The target is a FeoA family protein from Eubacteriales.

Target sequence: MVGTLVSGMMNEACKFEGTSDCSIKNLSEAEVDVEYTIKAIETDDEEMKSFLFTLGCYEGEKVTVISVLAENYVISVKDARYSIDLELAQAISV

Starting nanobody, numbered sequentially along the chain: QVQLQESGGGLVQPGGSLRLSCIASGRTDSIGVMGWFRQVPGKERTFVSGILWTRGTTYYVNSVKGRFTISRDRAKNTVYLQMNSLKPEDTAVYYCAAAERGEEFAYWGQGTQVTVSS

Structure prediction before any mutation:
């Protein structure tokens, strides 16, 4: 059964169908305090890749957005919290 | 083939400040990220701050955001860490680190002790 793409989903219109069309693309679209699994690191910037890998941001790892203020994100990866920006959040596909 | 040399550690009172410096030498043309890590005895090194070398974008472990500032001077192959409002929990050996583009950090300095104590 799909679907517990339940209340708190980013797209209310998707409640009716509960499909991958309701999923978010990257961490910048994430709900606060919802745990996601990293699908990929999607950037051509090799400096950003190096940094994200250092934080443990690999496919299959868990990530949670703890807070968002303007374009500043606090994220949790492997029980550590990091302050990142919108561009880095957009590079983390979930 | 990349050598890193830190300086600037020391003993300071809570609320005080220190500035760390790290000079990279050798084959530095492939460096894509530099940063700082710290280690408390008996624990693993943990990330403190990093700077993307070409773009200059900075990132921090959340506990130091607003107190620590990383910066770099590309012409001198030097990275700095300005540490303000220091707390006893900031006491650690601080390591400068560098990563080649697309790779994890692989180059490390010898470390400099920072001690925050009243």
């Amino acid at each position: 059964m799909v679907g517990t793409l339940v209340s708190g989903m980013m797209n209310e219109a998707c409640k009716f169908e509960g499909t991958s069309d309701c999923s978010i693309k990257n961490l910048s679209e994430a709900e606060v305090d919802v745990e996601y699994t990293i699908k990929a690191i999607e950037t051509d910037d090799e400096e950003m890749k190096s940094f994200l890998f250092t934080l443990g941001c690999y496919e299959g790892e868990k990530v949670t957005v703890i807070s968002v203020l303007a374009e500043n994100y606090v994220i949790s990866v492997k029980d550590a919290r990091y302050s990142i920006d919108l561009e880095l959040a957009q590079a983390i596909s979930v | 083939q990349v050598q890193l040399q830190e300086s600037g550690g020391g003993l300071v009172q809570p609320g005080g400040s220190l500035r760390l410096s790290c000079i990279a030498s050798g084959r530095t043309d492939s460096i894509g990220v530099m940063g700082w890590f710290r280690q408390v005895p008996g624990k693993e090194r943990t990330f403190v701050s990093g700077i993307l070398w070409t773009r200059g974008t900075t990132y921090y472990v959340n506990s130091v955001k607003g107190r620590f500032t990383i910066s770099r001077d590309r012409a001198k192959n030097t990275v700095y860490l300005q540490m303000n409002s220091l707390k006893p929990e900031d006491t650690a050996v601080y390591y400068c680190a560098a990563a080649e583009r697309g790779e994890e950090f692989a180059y490390w300095g010898q470390g400099t002790q920072v001690t925050v104590s009243s």

Nothing here is measured: every structure and outcome is a computed prediction.

## Mutant 1: G32N

Binder G32, in CDR1, only grazes target E47. Would G32N hurt binding?

Result: Yes, it's predicted to hurt badly. N32 rests against target E47 and binder V33 and L52 gain contacts, but binder G102 loses a backbone hydrogen bond to target E46. Asparagine may crowd this corner.

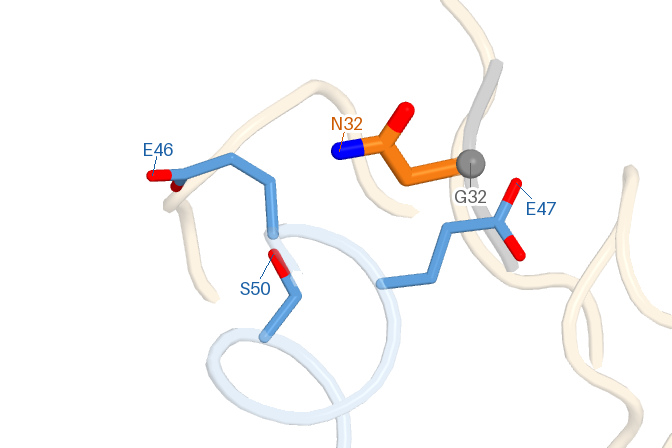
G32N near target E46, E47 and S50, with the old side chain gray, the new one orange and target residues blue. Each close-up shows one of several predicted models, with close polar atoms joined by dashes; the text counts only contacts that most of the models share.

## Mutant 2: R55L+E104F

In CDR2, R55 forms salt bridges with target D45 and E87. In CDR3, E104 touches target F53 and hydrogen-bonds to target Y58. Does R55L+E104F reduce the binder's hold?

Result: Yes, the predicted hold is greatly reduced. No reliable pose emerges. Leucine cannot form salt bridges, but either mutation could be responsible.

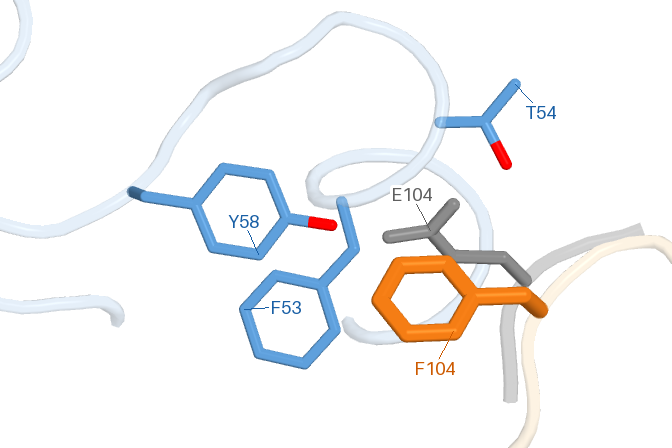
E104F overlaid on the incumbent's pose, beside target F53, T54 and Y58.

## Mutant 3: G32A+T57N

Binder G32 brushes target E47, and CDR2's T57 brushes target D85. What does G32A+T57N do to binding?

Result: Predicted binding improves, making this the incumbent. A32 sits against target E47, N57 hydrogen-bonds to target D85 and E87, and binder V33 and L52 gain the contacts seen with G32N. An amide donor plausibly suits the acidic pair, though neither mutation is tested alone.

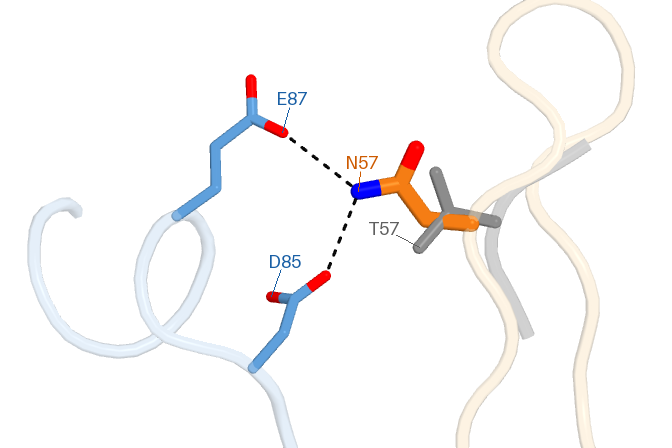
T57N with target D85 and E87.

## Mutant 4: F105Y

CDR3's F105 leans on target T54. Can F105Y out-bind the incumbent?

Result: No, it is predicted to fall short. Y105 finds no lasting target contact, perhaps because its hydroxyl fits poorly where a nonpolar ring sat.

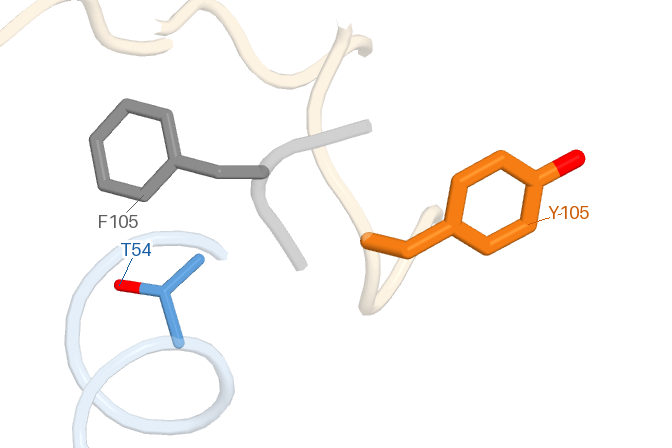
F105Y with target T54.

## Mutant 5: A32H+L52K

Binder A32 touches target E47, while CDR2's L52 lies against target E47, M48 and F51. Does binding survive A32H+L52K intact?

Result: No, modelled binding weakens sharply. The binder cannot be placed with confidence. Bulk at 32 or charge against a greasy patch could each be the cause.

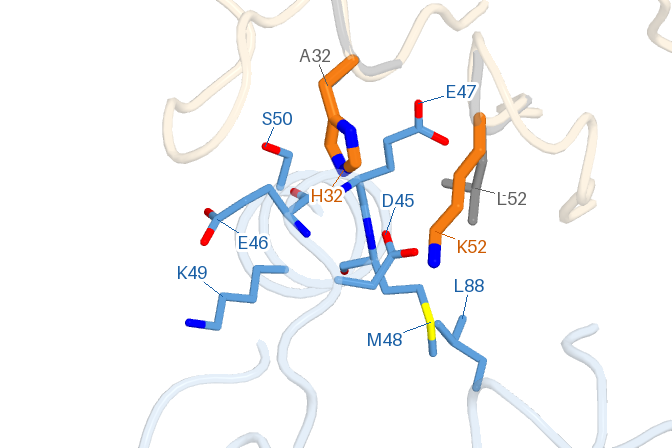
A32H+L52K overlaid on the incumbent's pose, near target E46, E47 and M48.

## Mutant 6: F105E

Binder F105 meets target T54. Could F105E cost some grip?

Result: Yes, the predicted grip loosens greatly. E105 has no stable contact and, among other shifts, binder E103 loses its backbone hydrogen bond to target S50. A carboxylate probably cannot replace nonpolar packing.

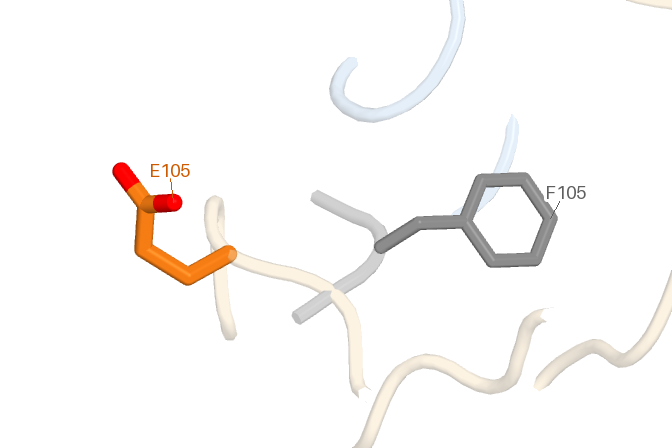
F105E, with the incumbent overlaid on the mutant's pose.

## Mutant 7: N57G+E100S

Binder N57 hydrogen-bonds to target D85 and E87, and the backbone of CDR3's E100 to target S50. Would N57G+E100S hurt binding?

Result: Yes, it's expected to hurt a lot. S100 keeps the backbone bond, while G57 loses touch with the target. That points to N57G without isolating it.

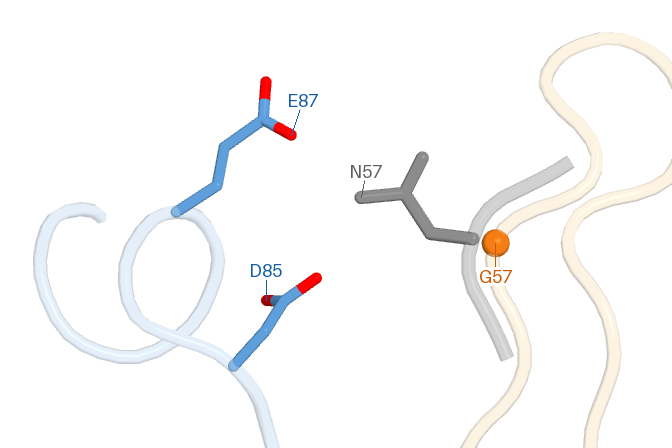
N57G with target D85 and E87.

## Mutant 8: R55H

Binder R55 pairs with target D45 and E87, touches target M48 and makes a backbone hydrogen bond to target E47. Does R55H reduce the hold?

Result: Yes, the computed hold is much weaker. H55 keeps the latter contacts and hydrogen-bonds to target D45, but the salt bridges vanish. Arginine's charge and reach seem to matter.

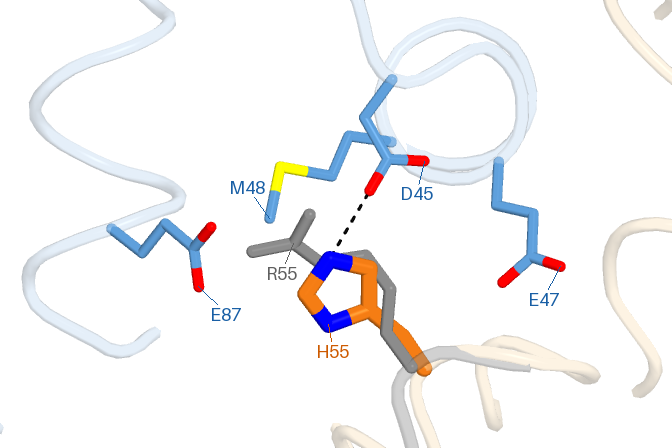
R55H with target D45, E47, M48 and E87.

## Mutant 9: A32Y+A99P

Binder A32 contacts target E47, and CDR3's A99 skims target S50. How does A32Y+A99P affect binding?

Result: Very unfavourably, by prediction. Y32 touches target E46 and E47, and P99 still skims target S50. The pose shifts, breaking hydrogen bonds from binder Y59 to target D85 and binder E100 to target S50. A bulky ring or a stiffened loop might displace the binder.

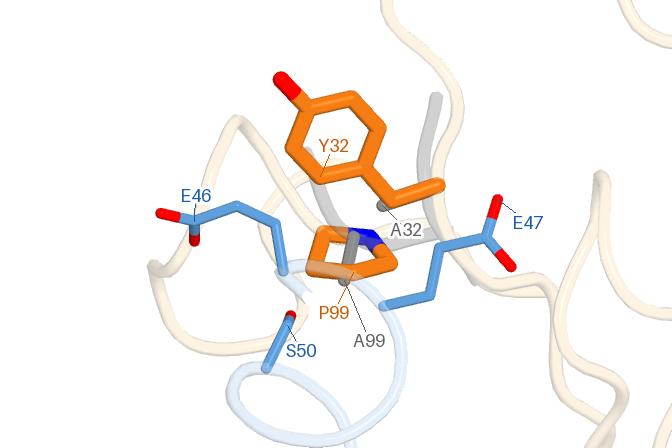
A32Y+A99P with target E46, E47 and S50.

## Mutant 10: N57D

Binder N57 donates hydrogen bonds to target D85 and E87. Can N57D beat the incumbent?

Result: No, predicted binding falls far short. D57 puts negative charge beside both acids, and binder R55 loses its packing against target D45. With size almost unchanged, repulsion and the missing donor are the likely causes.

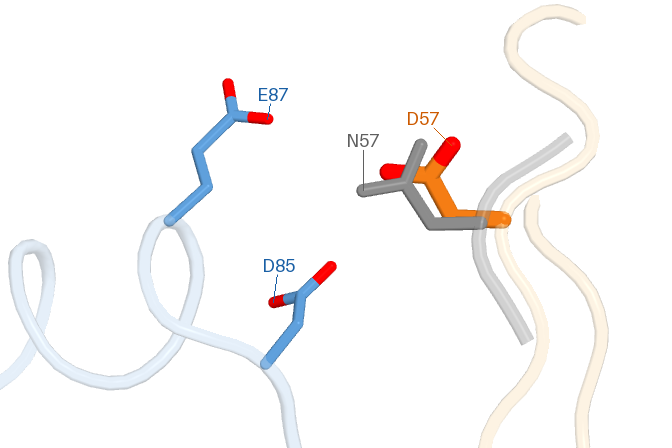
N57D with target D85 and E87.

## Mutant 11: Y59K

CDR2's Y59 nestles among target F51, I84, D85 and L88, hydrogen-bonding to that aspartate. Does binding survive Y59K intact?

Result: No, it weakens severely in the model. No trustworthy pose remains. Despite the nearby acid, lysine probably cannot replace a broad ring against hydrophobic residues.

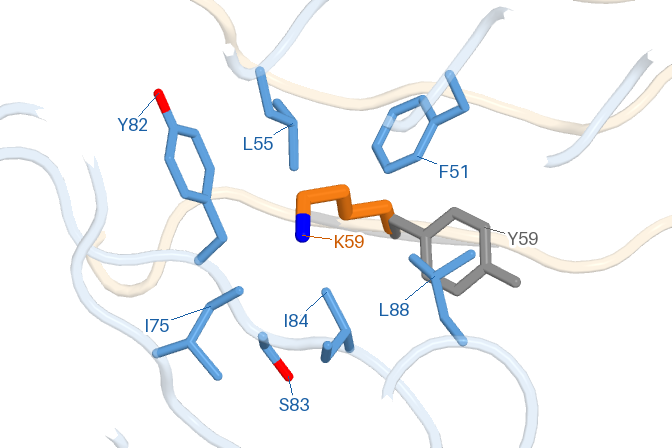
Y59K overlaid on the incumbent's pose, near target F51, I84 and L88.

## Mutant 12: L52G

Binder L52 covers target E47, M48 and F51. Could L52G cost some grip?

Result: Yes, the modelled grip loosens drastically. The pose becomes uncertain. Removing the side chain presumably leaves a gap over the target's hydrophobic helix face.

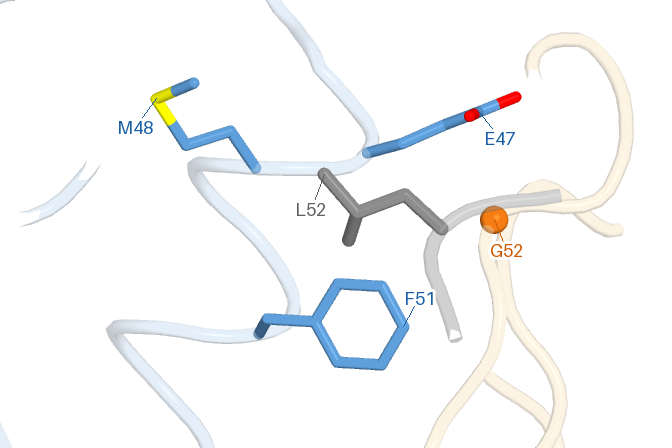
L52G with target E47, M48 and F51.

## Mutant 13: F105P

Binder F105 rests on target T54. Would F105P hurt binding?

Result: No, it's predicted to help, and becomes the incumbent. P105 keeps that contact, unlike tyrosine or glutamate. Binder V33, F47 and V61 gain packing against target S50, T54 and Y82 respectively, while contacts with target M48 and F53 drop away. Proline may supply a nonpolar surface while steadying CDR3.

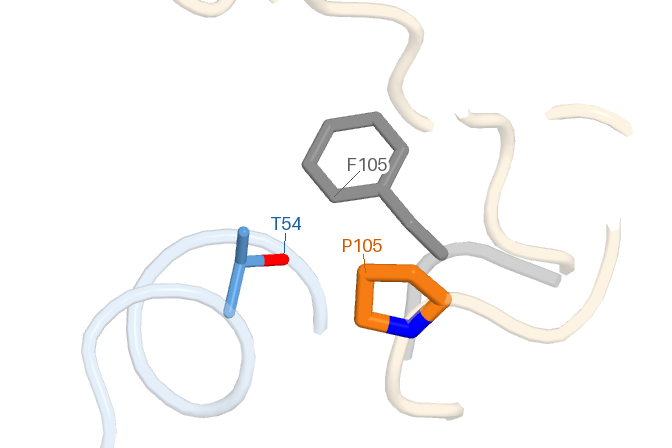
F105P with target T54.

## Mutant 14: R55S+T58A

Binder R55 bridges target D45 and E87, while T58, also in CDR2, has no regular partner. Does R55S+T58A reduce the hold?

Result: Yes, the predicted hold drops steeply. S55 merely grazes target E47, A58 stays unengaged, and binder N57 loses its bond to target D85. The missing salt bridges are the likelier cause.

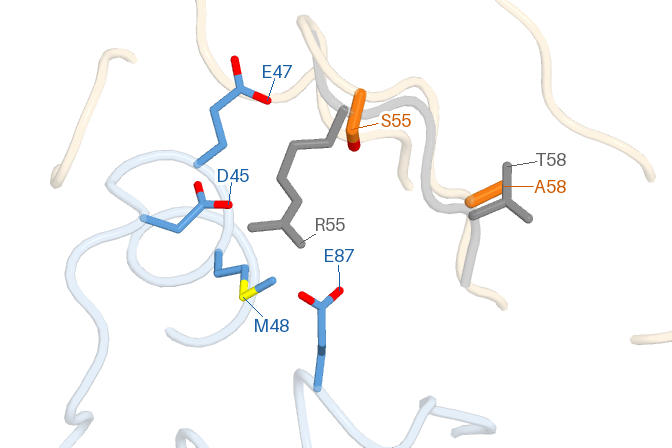
R55S+T58A with target D45, E47, M48 and E87.

## Mutant 15: G50Y

CDR2's G50 scarcely reaches target F51. What is the effect of G50Y?

Result: Unfavourable, as predicted binding suffers heavily. Y50 presses on target F51 and T54, but binder V33 and L52 lose the former, and binder F47 the latter. The ring seems to displace its neighbours.

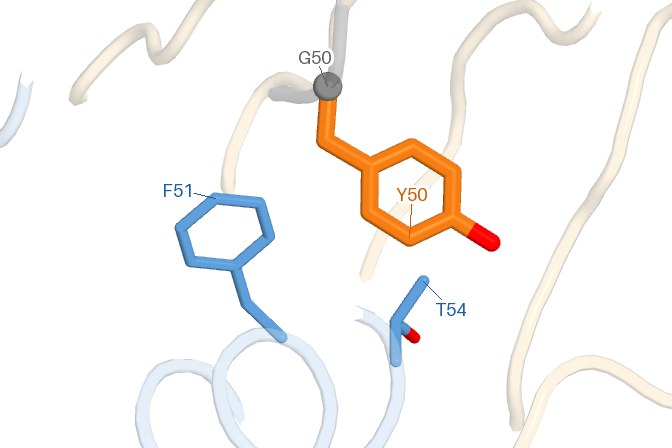
G50Y with target F51 and T54.

## Mutant 16: T58A+E104P

Binder T58 makes no lasting contact, and binder E104 hydrogen-bonds to target Y58. Can T58A+E104P out-bind the incumbent?

Result: Yes, it is predicted to, and it takes over. P104 trades that bond for packing against target F53, and binder K65 gains a hydrogen bond to target N72. A58 remains unengaged, so proline's compact ring is the likelier contributor, though untested alone.

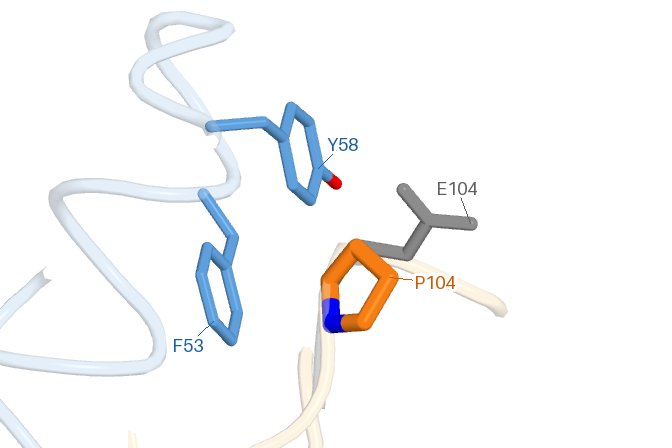
E104P with target F53 and Y58.

## Mutant 17: A32F+Y59K

Binder A32 touches target E47, and binder Y59 contacts target F51, I84, D85 and L88. Does binding survive A32F+Y59K intact?

Result: No, computed binding weakens greatly. There is no dependable pose, as with Y59K alone, so losing the tyrosine may be explanation enough.

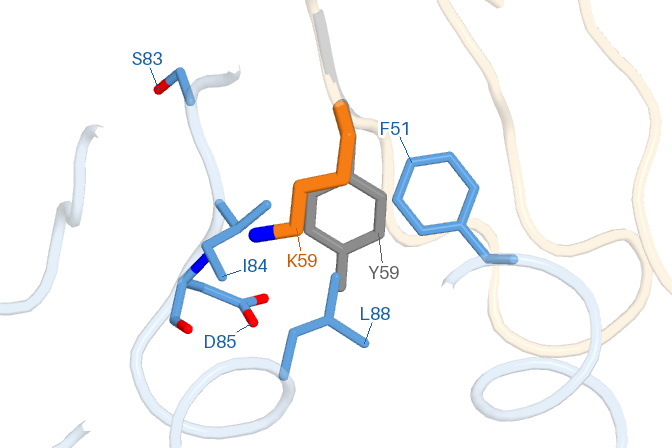
Y59K overlaid on the incumbent's pose, near target F51, I84, D85 and L88.

## What this target wants

The best design carries G32A+T57N+T58A+E104P+F105P. It is predicted to bind far better than the start, with a confidently modelled interface.

Final sequence: QVQLQESGGGLVQPGGSLRLSCIASGRTDSIAVMGWFRQVPGKERTFVSGILWTRGNAYYVNSVKGRFTISRDRAKNTVYLQMNSLKPEDTAVYYCAAAERGEPPAYWGQGTQVTVSS

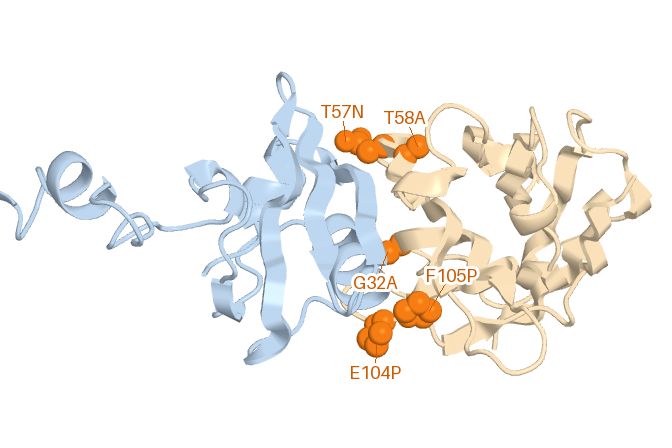
The final complex, with the target pale blue, the binder pale orange and the changed side chains as orange spheres.

The predictions favor a CDR2 that complements target D45, D85 and E87, with arginine at binder position 55 and a neutral hydrogen-bond donor at 57. Around target F51, they favor binder L52 and Y59, with room left by G50. Binder position 32 appears to suit a small side chain, and 104 and 105 suit compact, nonpolar prolines against target F53 and T54.

Other contacts go untested, including framework packing from binder F37 and F47, and backbone bonds from binder Y60 and N62 to target S83 and R81.

The predictions argue against an acid at binder position 57, losing the charge at 55, stripping hydrophobic surface from 52 or 59, polar groups at 105, and bulk at 50 or, less certainly, 32.